# Antibody Fv variants against ribosomal protein uL29

The target is large ribosomal subunit protein uL29 from Mycoplasmatota: MVFKDLKTKSVEELQKLVNDLKAELLTLRFKNRTGQLDQSHKINAVKKDIARALTALVQLKGDK

The starting Fv, with VH and VL each numbered sequentially: VH: QVELVQSGAEVKKPGESLKISCKGSGYSFADSFVGWVRQAPGKGLEWMGIIDPTESLTRYSPSFQGQVTISADKSISTAYLQWSSLKASDTAMYYCATTLRGSVALGYWGQGTLVTVSS VL: DIALTQPASVSGSPGQSITISCTGTSSDLEKSNSISWYQQHPGKAPKLMIYDVSKRPSGVSNRFSGSKSGNTASLTISGLQAEDEADYYCSSLGSGGSTGVFGGGTKLTVL

Here is the predicted structure of the unmutated complex.
């Protein structure tokens, strides 16, 4: 559902989303390193969302 | 034994670019975060930012966001701090440090790189 | 962002105990378990003395102890020695876990 909505976003919106997801991933990695991460599956979920957002960004820039 | 070795002192002019390095040994570089800390002459410590070399992810202090770039090259166990255009106010000692296993505390520190920026 | 307030200076005589405080400007320090303390001698890199509020790294004397009460962290140095004369910084990560901050530093003088 969130993945399908990526196609409707602008370059600026996708770049902000990628930056926000990367910030979240770093926070999750920090918590995991200190043993404070309750939901370890979130790391992989966020990595997948980053990959999807980057793919959409590349496709949008290629369409010009 | 954990060691962080920083590149040598730099004397630069305003507007010049600079990239300084921090090479780690004696630990798994990819499994530790690397932080950068600034200390202006006679001043306290300032947290600049941190990098997770495994994921190539960075976080900057708000004061340094957009002012510097933190990067790493895992293949040579090296982190970097760089400026595209130096200012006189960038004159400071710059330390790299790496986190302790199981913590986010900066357990091991480089010797520092003195950067002097003057007209 | 969190700001950390430390006294500018403290002093003590050899053999005494002294305490250096570190107070957050918000309640986020009260919630933090990632509080650390660093010692810095003139011309030297900082050295980690205490991490995670009260833990000592290998090689740090048990004369150094850390604690937290409410929004204030404390570093206590017992059996004060001349080589303890240095600057001391507290540090914490923000509640988001990845934005760090240092206190302004405290100069310890051993009389």
């Amino acid at each position: 559902m969130v993945f399908k909505d990526l196609k409707t976003k602008s370059v600026e919106e996708l770049q902000k989303l990628v930056n926000d997801l990367k910030a979240e991933l770093l926070t999750l990695r920090f918590k995991n390193r200190t043993g404070q991460l309750d939901q370890s599956h979130k790391i992989n979920a966020v990595k997948k969302d980053i990959a999807r957002a980057l793919t959409a960004l590349v496709q949008l820039k290629g369409d010009k | 034994q954990v060691e962080l070795v920083q590149s040598g002192a730099e004397v630069k002019k305003p507007g010049e670019s600079l990239k300084i390095s921090c090479k780690g040994s004696g630990y798994s570089f990819a499994d530790s975060f690397v932080g950068w800390v600034r200390q202006a002459p006679g001043k306290g410590l300032e947290w600049m930012g941190i990098i997770d070399p495994t994921e190539s992810l960075t976080r900057y202090s708000p004061s340094f966001q957009g002012q510097v770039t933190i990067s790493a090259d895992k293949s040579i166990s090296t982190a970097y701090l760089q400026w595209s255009s130096l200012k006189a106010s960038d004159t400071a000692m710059y330390y790299c440090a790496t986190t302790l296993r199981g913590s986010v505390a900066l357990g091991y520190w480089g010797q520092g790189t003195l950067v002097t920026v003057s007209s | 962002d969190i700001a950390l307030t430390q006294p500018a200076s403290v002093s003590g005589s050899p053999g005494q105990s002294i305490t250096i405080s570190c107070t957050g400007t918000s309640s986020d320090l009260e919630k933090s378990n990632s509080i650390s303390w660093y010692q810095q001698h003139p011309g030297k890199a900082p050295k980690l003395m205490i991490y995670d509020v009260s833990k000592r790294p290998s090689g740090v004397s048990n004369r150094f102890s850390g604690s937290k009460s409410g929004n204030t962290a404390s570093l206590t140095i017992s059996g004060l020695q001349a080589e303890d004369e240095a600057d001391y910084y507290c540090s914490s990560l923000g509640s988001g876990g990845s934005t760090g901050v240092f206190g302004g530093g405290t100069k310890l003088t051993v009389l």

All structures and binding effects here are predicted from modelled interfaces rather than measured.

## Design 1: VL N33P

VL N33P comes out about equal in predicted binding to its parent, the starting Fv. The asparagine in CDR-L1 only grazes Q36, in a loop of the target, whereas proline rests against it. The closer fit brings no evident benefit, and the change is not kept.

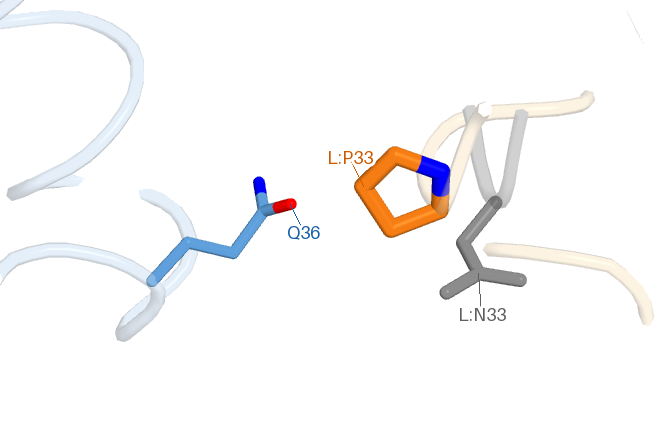
VL N33P beside target Q36, with the old side chain in gray, the new one in orange and the target in blue. These views use one predicted model apiece and draw its polar contacts as dashes; some don't hold up in repeat predictions, and the text doesn't count them.

## Design 2: VL S98V

Judged against the parent, VL S98V has a firmer predicted hold on the target. The CDR-L3 serine lies against target L26 and F30. Valine keeps only the F30 contact, and the backbone hydrogen bond from VL G96 to target T27 also disappears. A nonpolar neighbour probably suits the F30 ring well enough to outweigh those losses. This design becomes the parent.

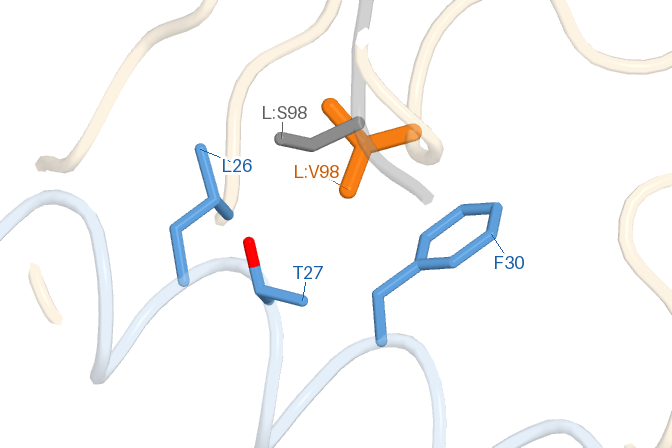
VL S98V with target L26, T27 and F30.

## Design 3: VH I50P

With VH I50P, predicted affinity falls below the parent's. Both isoleucine and proline contact target F30 from this CDR-H2 position, and VL V98 even gains contact with target T27, so the contacts do not explain the loss. Proline may strain the local backbone or cover the ring less fully. Isoleucine stays.

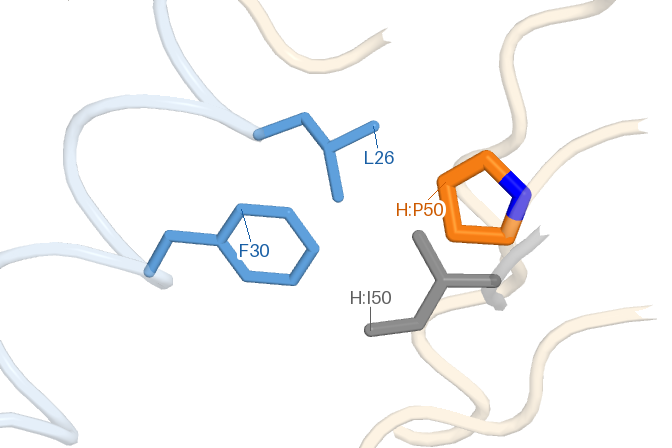
VH I50P with target L26 and F30.

## Design 4: VH F33S

VH F33S is predicted to weaken binding severely. In the parent, this CDR-H1 phenylalanine sits against target L26, R29, F30 and R33, spanning two turns of one helical face. With serine, the Fv cannot be placed reliably on the target. A small hydroxyl side chain presumably cannot replace the ring's broad nonpolar surface, and the parent stands.

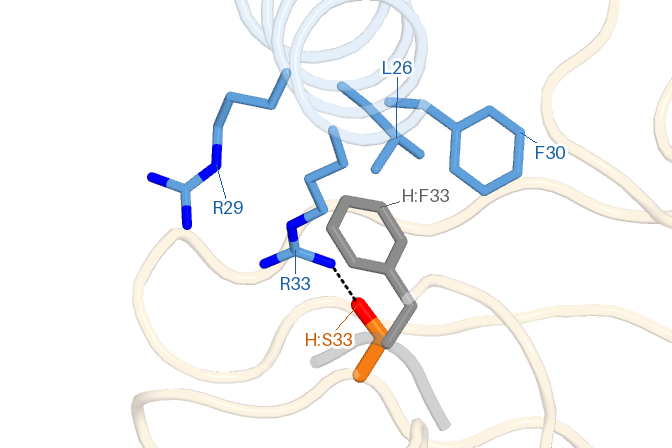
VH F33S with target L26, R29, F30 and R33.

## Design 5: VH F33M

VH F33M comes out far worse than the parent in predicted binding. The model settles on no dependable arrangement, so there are no new contacts to compare with the ring's packing along the target helix. Methionine is sizeable and hydrophobic, which suggests that the site also needs a flat, rigid shape. The change is dropped.

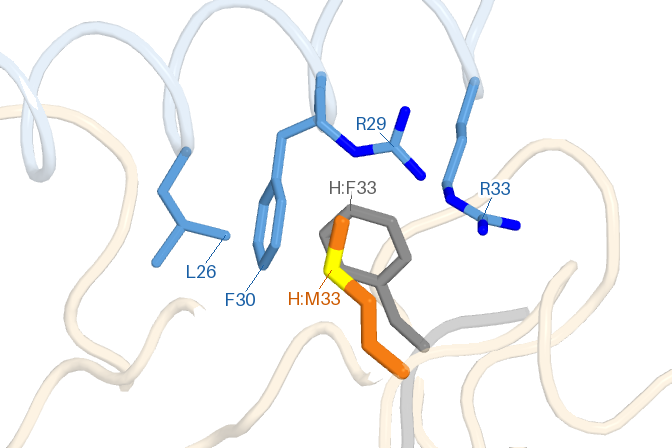
VH F33M with target L26, R29, F30 and R33.

## Design 6: VH F33Y

Against the parent, the modelled hold of VH F33Y is far looser. Tyrosine preserves the ring that meets target L26, R29, F30 and R33, yet the binding geometry again becomes uncertain. There may be no room or polar partner for the added hydroxyl. Together with serine and methionine, this points to a close fit around phenylalanine, which is retained.

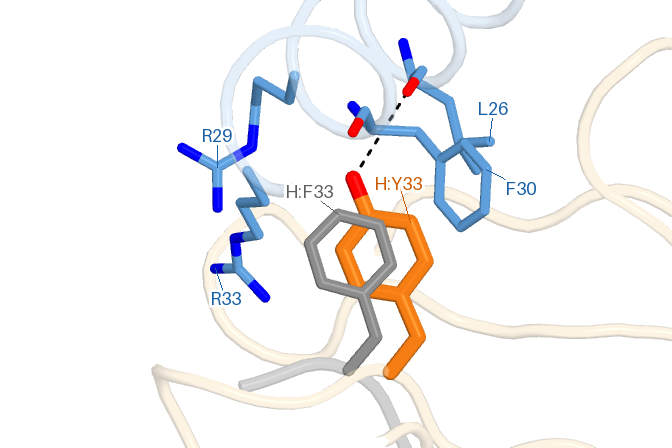
VH F33Y with target L26, R29, F30 and R33.

## Design 7: VL S32Y

Consider VL S32Y, whose predicted affinity is about level with the parent's. Neither serine nor tyrosine makes a persistent contact with the target from this CDR-L1 position. The added aromatic surface apparently finds nothing to bury itself against, and serine stays.

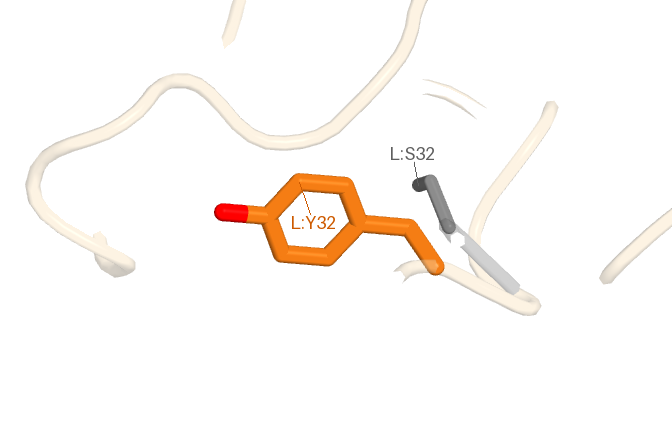
VL S32Y, with no target residue near enough to show.

## Design 8: VH D52R

VH D52R sharply weakens predicted binding. The parent's CDR-H2 aspartate lies against target R29 and forms a salt bridge with it, while the arginine variant yields no trustworthy model of the complex. The likely cause is that a longer, positive side chain both removes the ion pair and repels its former partner. Aspartate is kept.

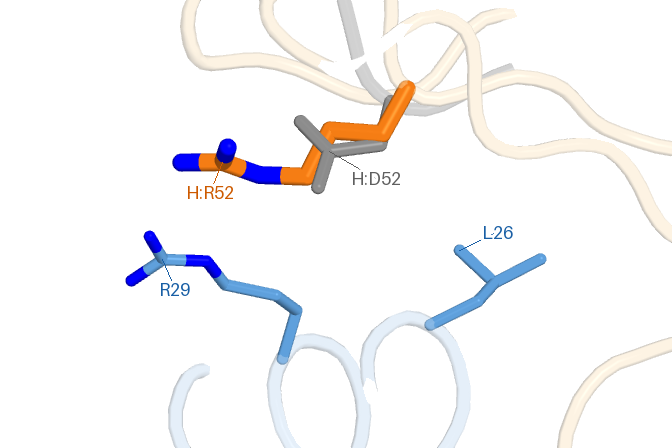
VH D52R with target L26 and R29.

## Design 9: VH V104P

VH V104P comes out ahead of the parent in predicted binding. The CDR-H3 valine contacts target F30, and proline keeps that contact while also reaching target T34. Next door, VH S103 gains a main-chain to main-chain hydrogen bond with the same threonine, and VL V98 now meets target T27.

Proline restricts the backbone and may hold this loop in a shape that fits the end of the target helix. The same residue is unfavorable at VH 50, so its value seems to depend on the local backbone. This design, carrying VL S98V and VH V104P, becomes the parent.

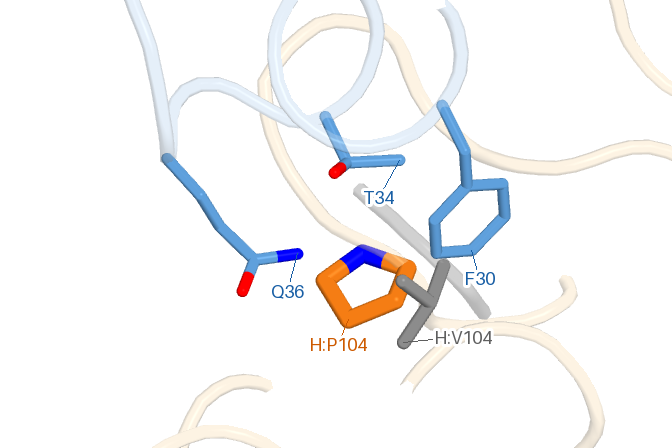
VH V104P with target F30, T34 and Q36.

## Design 10: VH R59N

Judged against the new parent, VH R59N has a looser predicted hold. The CDR-H2 arginine hydrogen-bonds to the backbone of target A23, lies along target L26 and hydrogen-bonds to target T27. Asparagine merely brushes that leucine. Although it can donate hydrogen bonds, it is probably too short to reach these partners, and arginine stays.

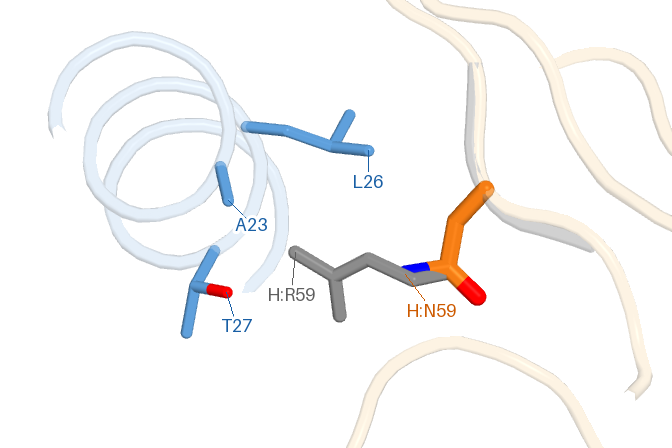
VH R59N with target A23, L26 and T27.

## Design 11: VH L100R

With VH L100R, computed affinity is about the same as the parent's. The backbone of this CDR-H3 residue hydrogen-bonds to target R33 in the starting Fv, but the leucine has no consistent target contact in the current parent. Arginine makes none either, which may be why the extra charge is tolerated. The change is not carried forward.

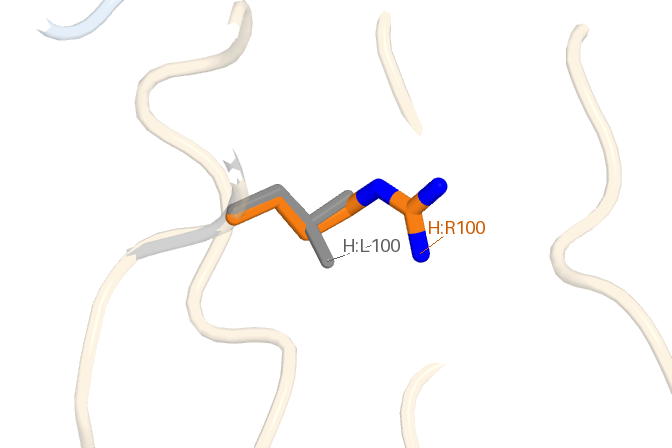
VH L100R, with no target residue close enough to draw.

## Design 12: VH D31G

VH D31G leaves predicted binding essentially unchanged. This CDR-H1 position hydrogen-bonds to target R33 through its backbone, and glycine preserves that bond. The carboxylate therefore appears dispensable even with an arginine nearby. The parent keeps its aspartate.

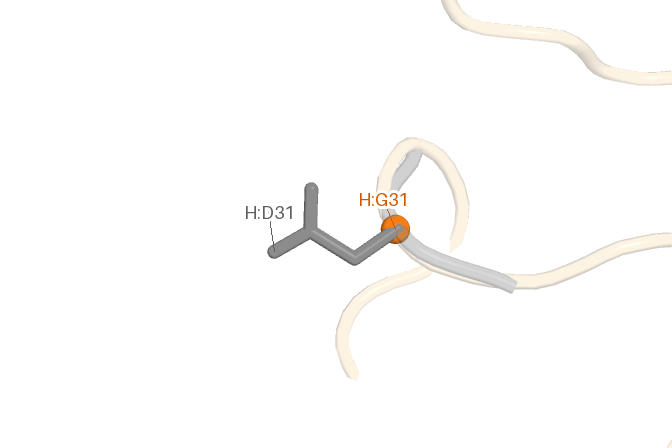
VH D31G, shown without any target residue.

## Design 13: VH D52E

VH D52E comes out worse than the parent in predicted binding. Glutamate keeps the salt bridge to target R29 and also packs against it, but the neighbouring contacts shift. VH T54 loses its packing with target R29, and VH E55 gives up packing with target L25 and R29 while gaining a salt bridge to the latter.

The extra methylene seems to disturb the fit of CDR-H2 by more than another ion pair repays. Read alongside VH D52R, this suggests that both charge and length matter, and aspartate stays.

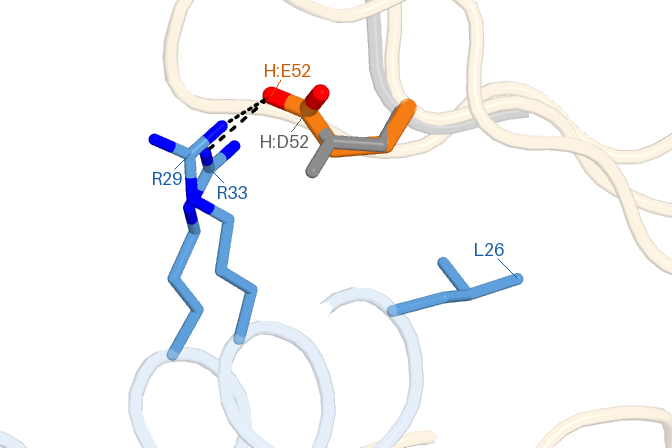
VH D52E with target L26, R29 and R33.

## Design 14: VL L93F

Compared with the parent, VL L93F is predicted to hold the target less firmly. Leucine and phenylalanine both contact target F30 from CDR-L3, so the contacts alone give no reason. The larger, stiffer side chain may fit poorly beside a ring that other Fv residues already surround. Leucine is retained.

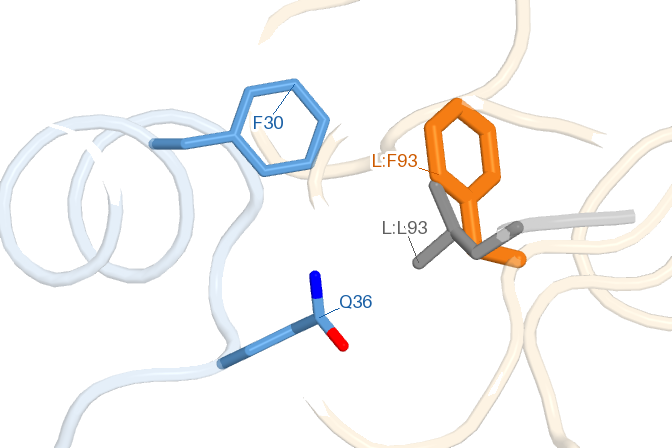
VL L93F with target F30 and Q36.

## Design 15: VH R101Y

Consider VH R101Y, which neither raises nor lowers predicted affinity appreciably. The CDR-H3 arginine makes only glancing contact with target R33, while tyrosine packs against it. Replacing a positive charge with a ring beside an arginine is chemically reasonable, but it yields no clear gain here, and the parent stands.

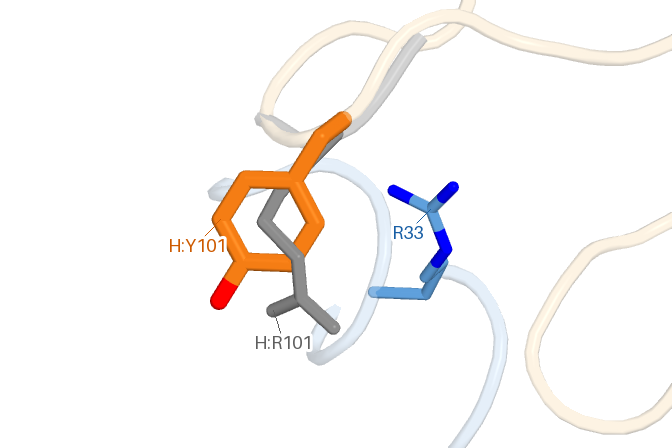
VH R101Y with target R33.

## Design 16: VL G96D

VL G96D strengthens predicted binding. The parent's CDR-L3 glycine has no lasting target contact, whereas aspartate lightly touches target T27 and K31. The backbone of VL G97 gains a hydrogen bond to target Q36, and VL L93 loses its contact with target F30.

The benefit may come from a resettled loop, perhaps helped by attraction to the lysine, although no salt bridge appears. The change is kept.

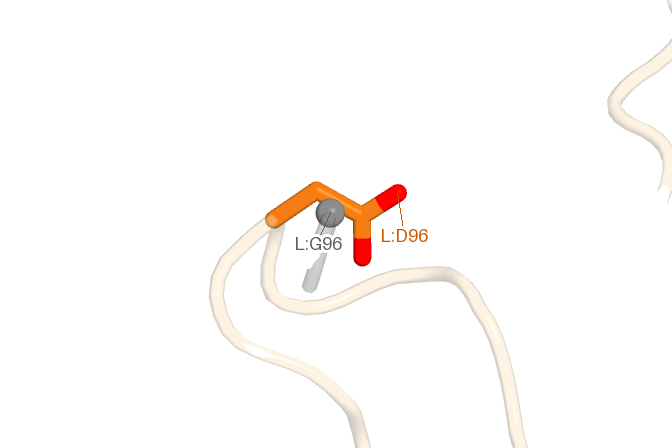
VL G96D, with no target residue drawn.

## The best design and what the target favors

The best design carries VH V104P and VL S98V/G96D. It is predicted to bind far better than the starting Fv, and its interface is modelled with confidence.

Its sequence: VH: QVELVQSGAEVKKPGESLKISCKGSGYSFADSFVGWVRQAPGKGLEWMGIIDPTESLTRYSPSFQGQVTISADKSISTAYLQWSSLKASDTAMYYCATTLRGSPALGYWGQGTLVTVSS VL: DIALTQPASVSGSPGQSITISCTGTSSDLEKSNSISWYQQHPGKAPKLMIYDVSKRPSGVSNRFSGSKSGNTASLTISGLQAEDEADYYCSSLGSDGVTGVFGGGTKLTVL

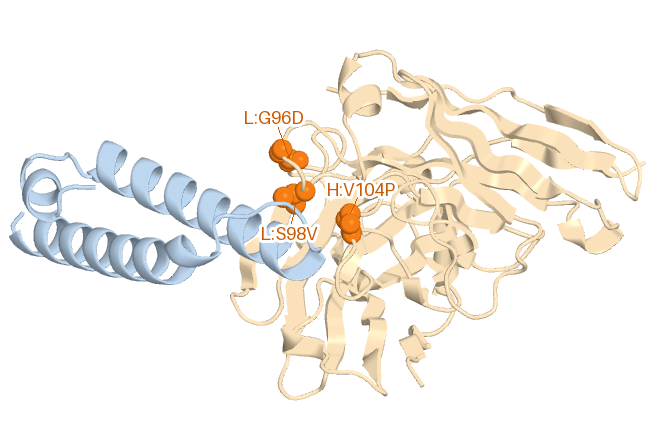
The whole final complex, with the target in pale blue, the Fv in pale orange and the side chains that differ from the start as orange spheres.

The predictions favor a binder that covers the target helix from K22 to T34, with closely fitted nonpolar side chains around target F30. Phenylalanine at VH 33 is central, supported by isoleucine at VH 50, proline at VH 104 and valine at VL 98.

Around that core, they favor polar side chains of suitable reach: a short aspartate at VH 52 for target R29, a long arginine at VH 59 for target A23 and T27, and aspartate at VL 96 near target K31. VH E55 pairs with target K47 and VH L57 covers target K22, L25 and L26, though neither position is varied here.

The changes most strongly disfavored are serine, methionine or even tyrosine at VH 33, and charge reversal at VH 52. Glutamate at VH 52, proline at VH 50, asparagine at VH 59 and phenylalanine at VL 93 also lower predicted affinity. The substitutions tried at VH 31, 100 and 101 and at VL 32 and 33 make little difference.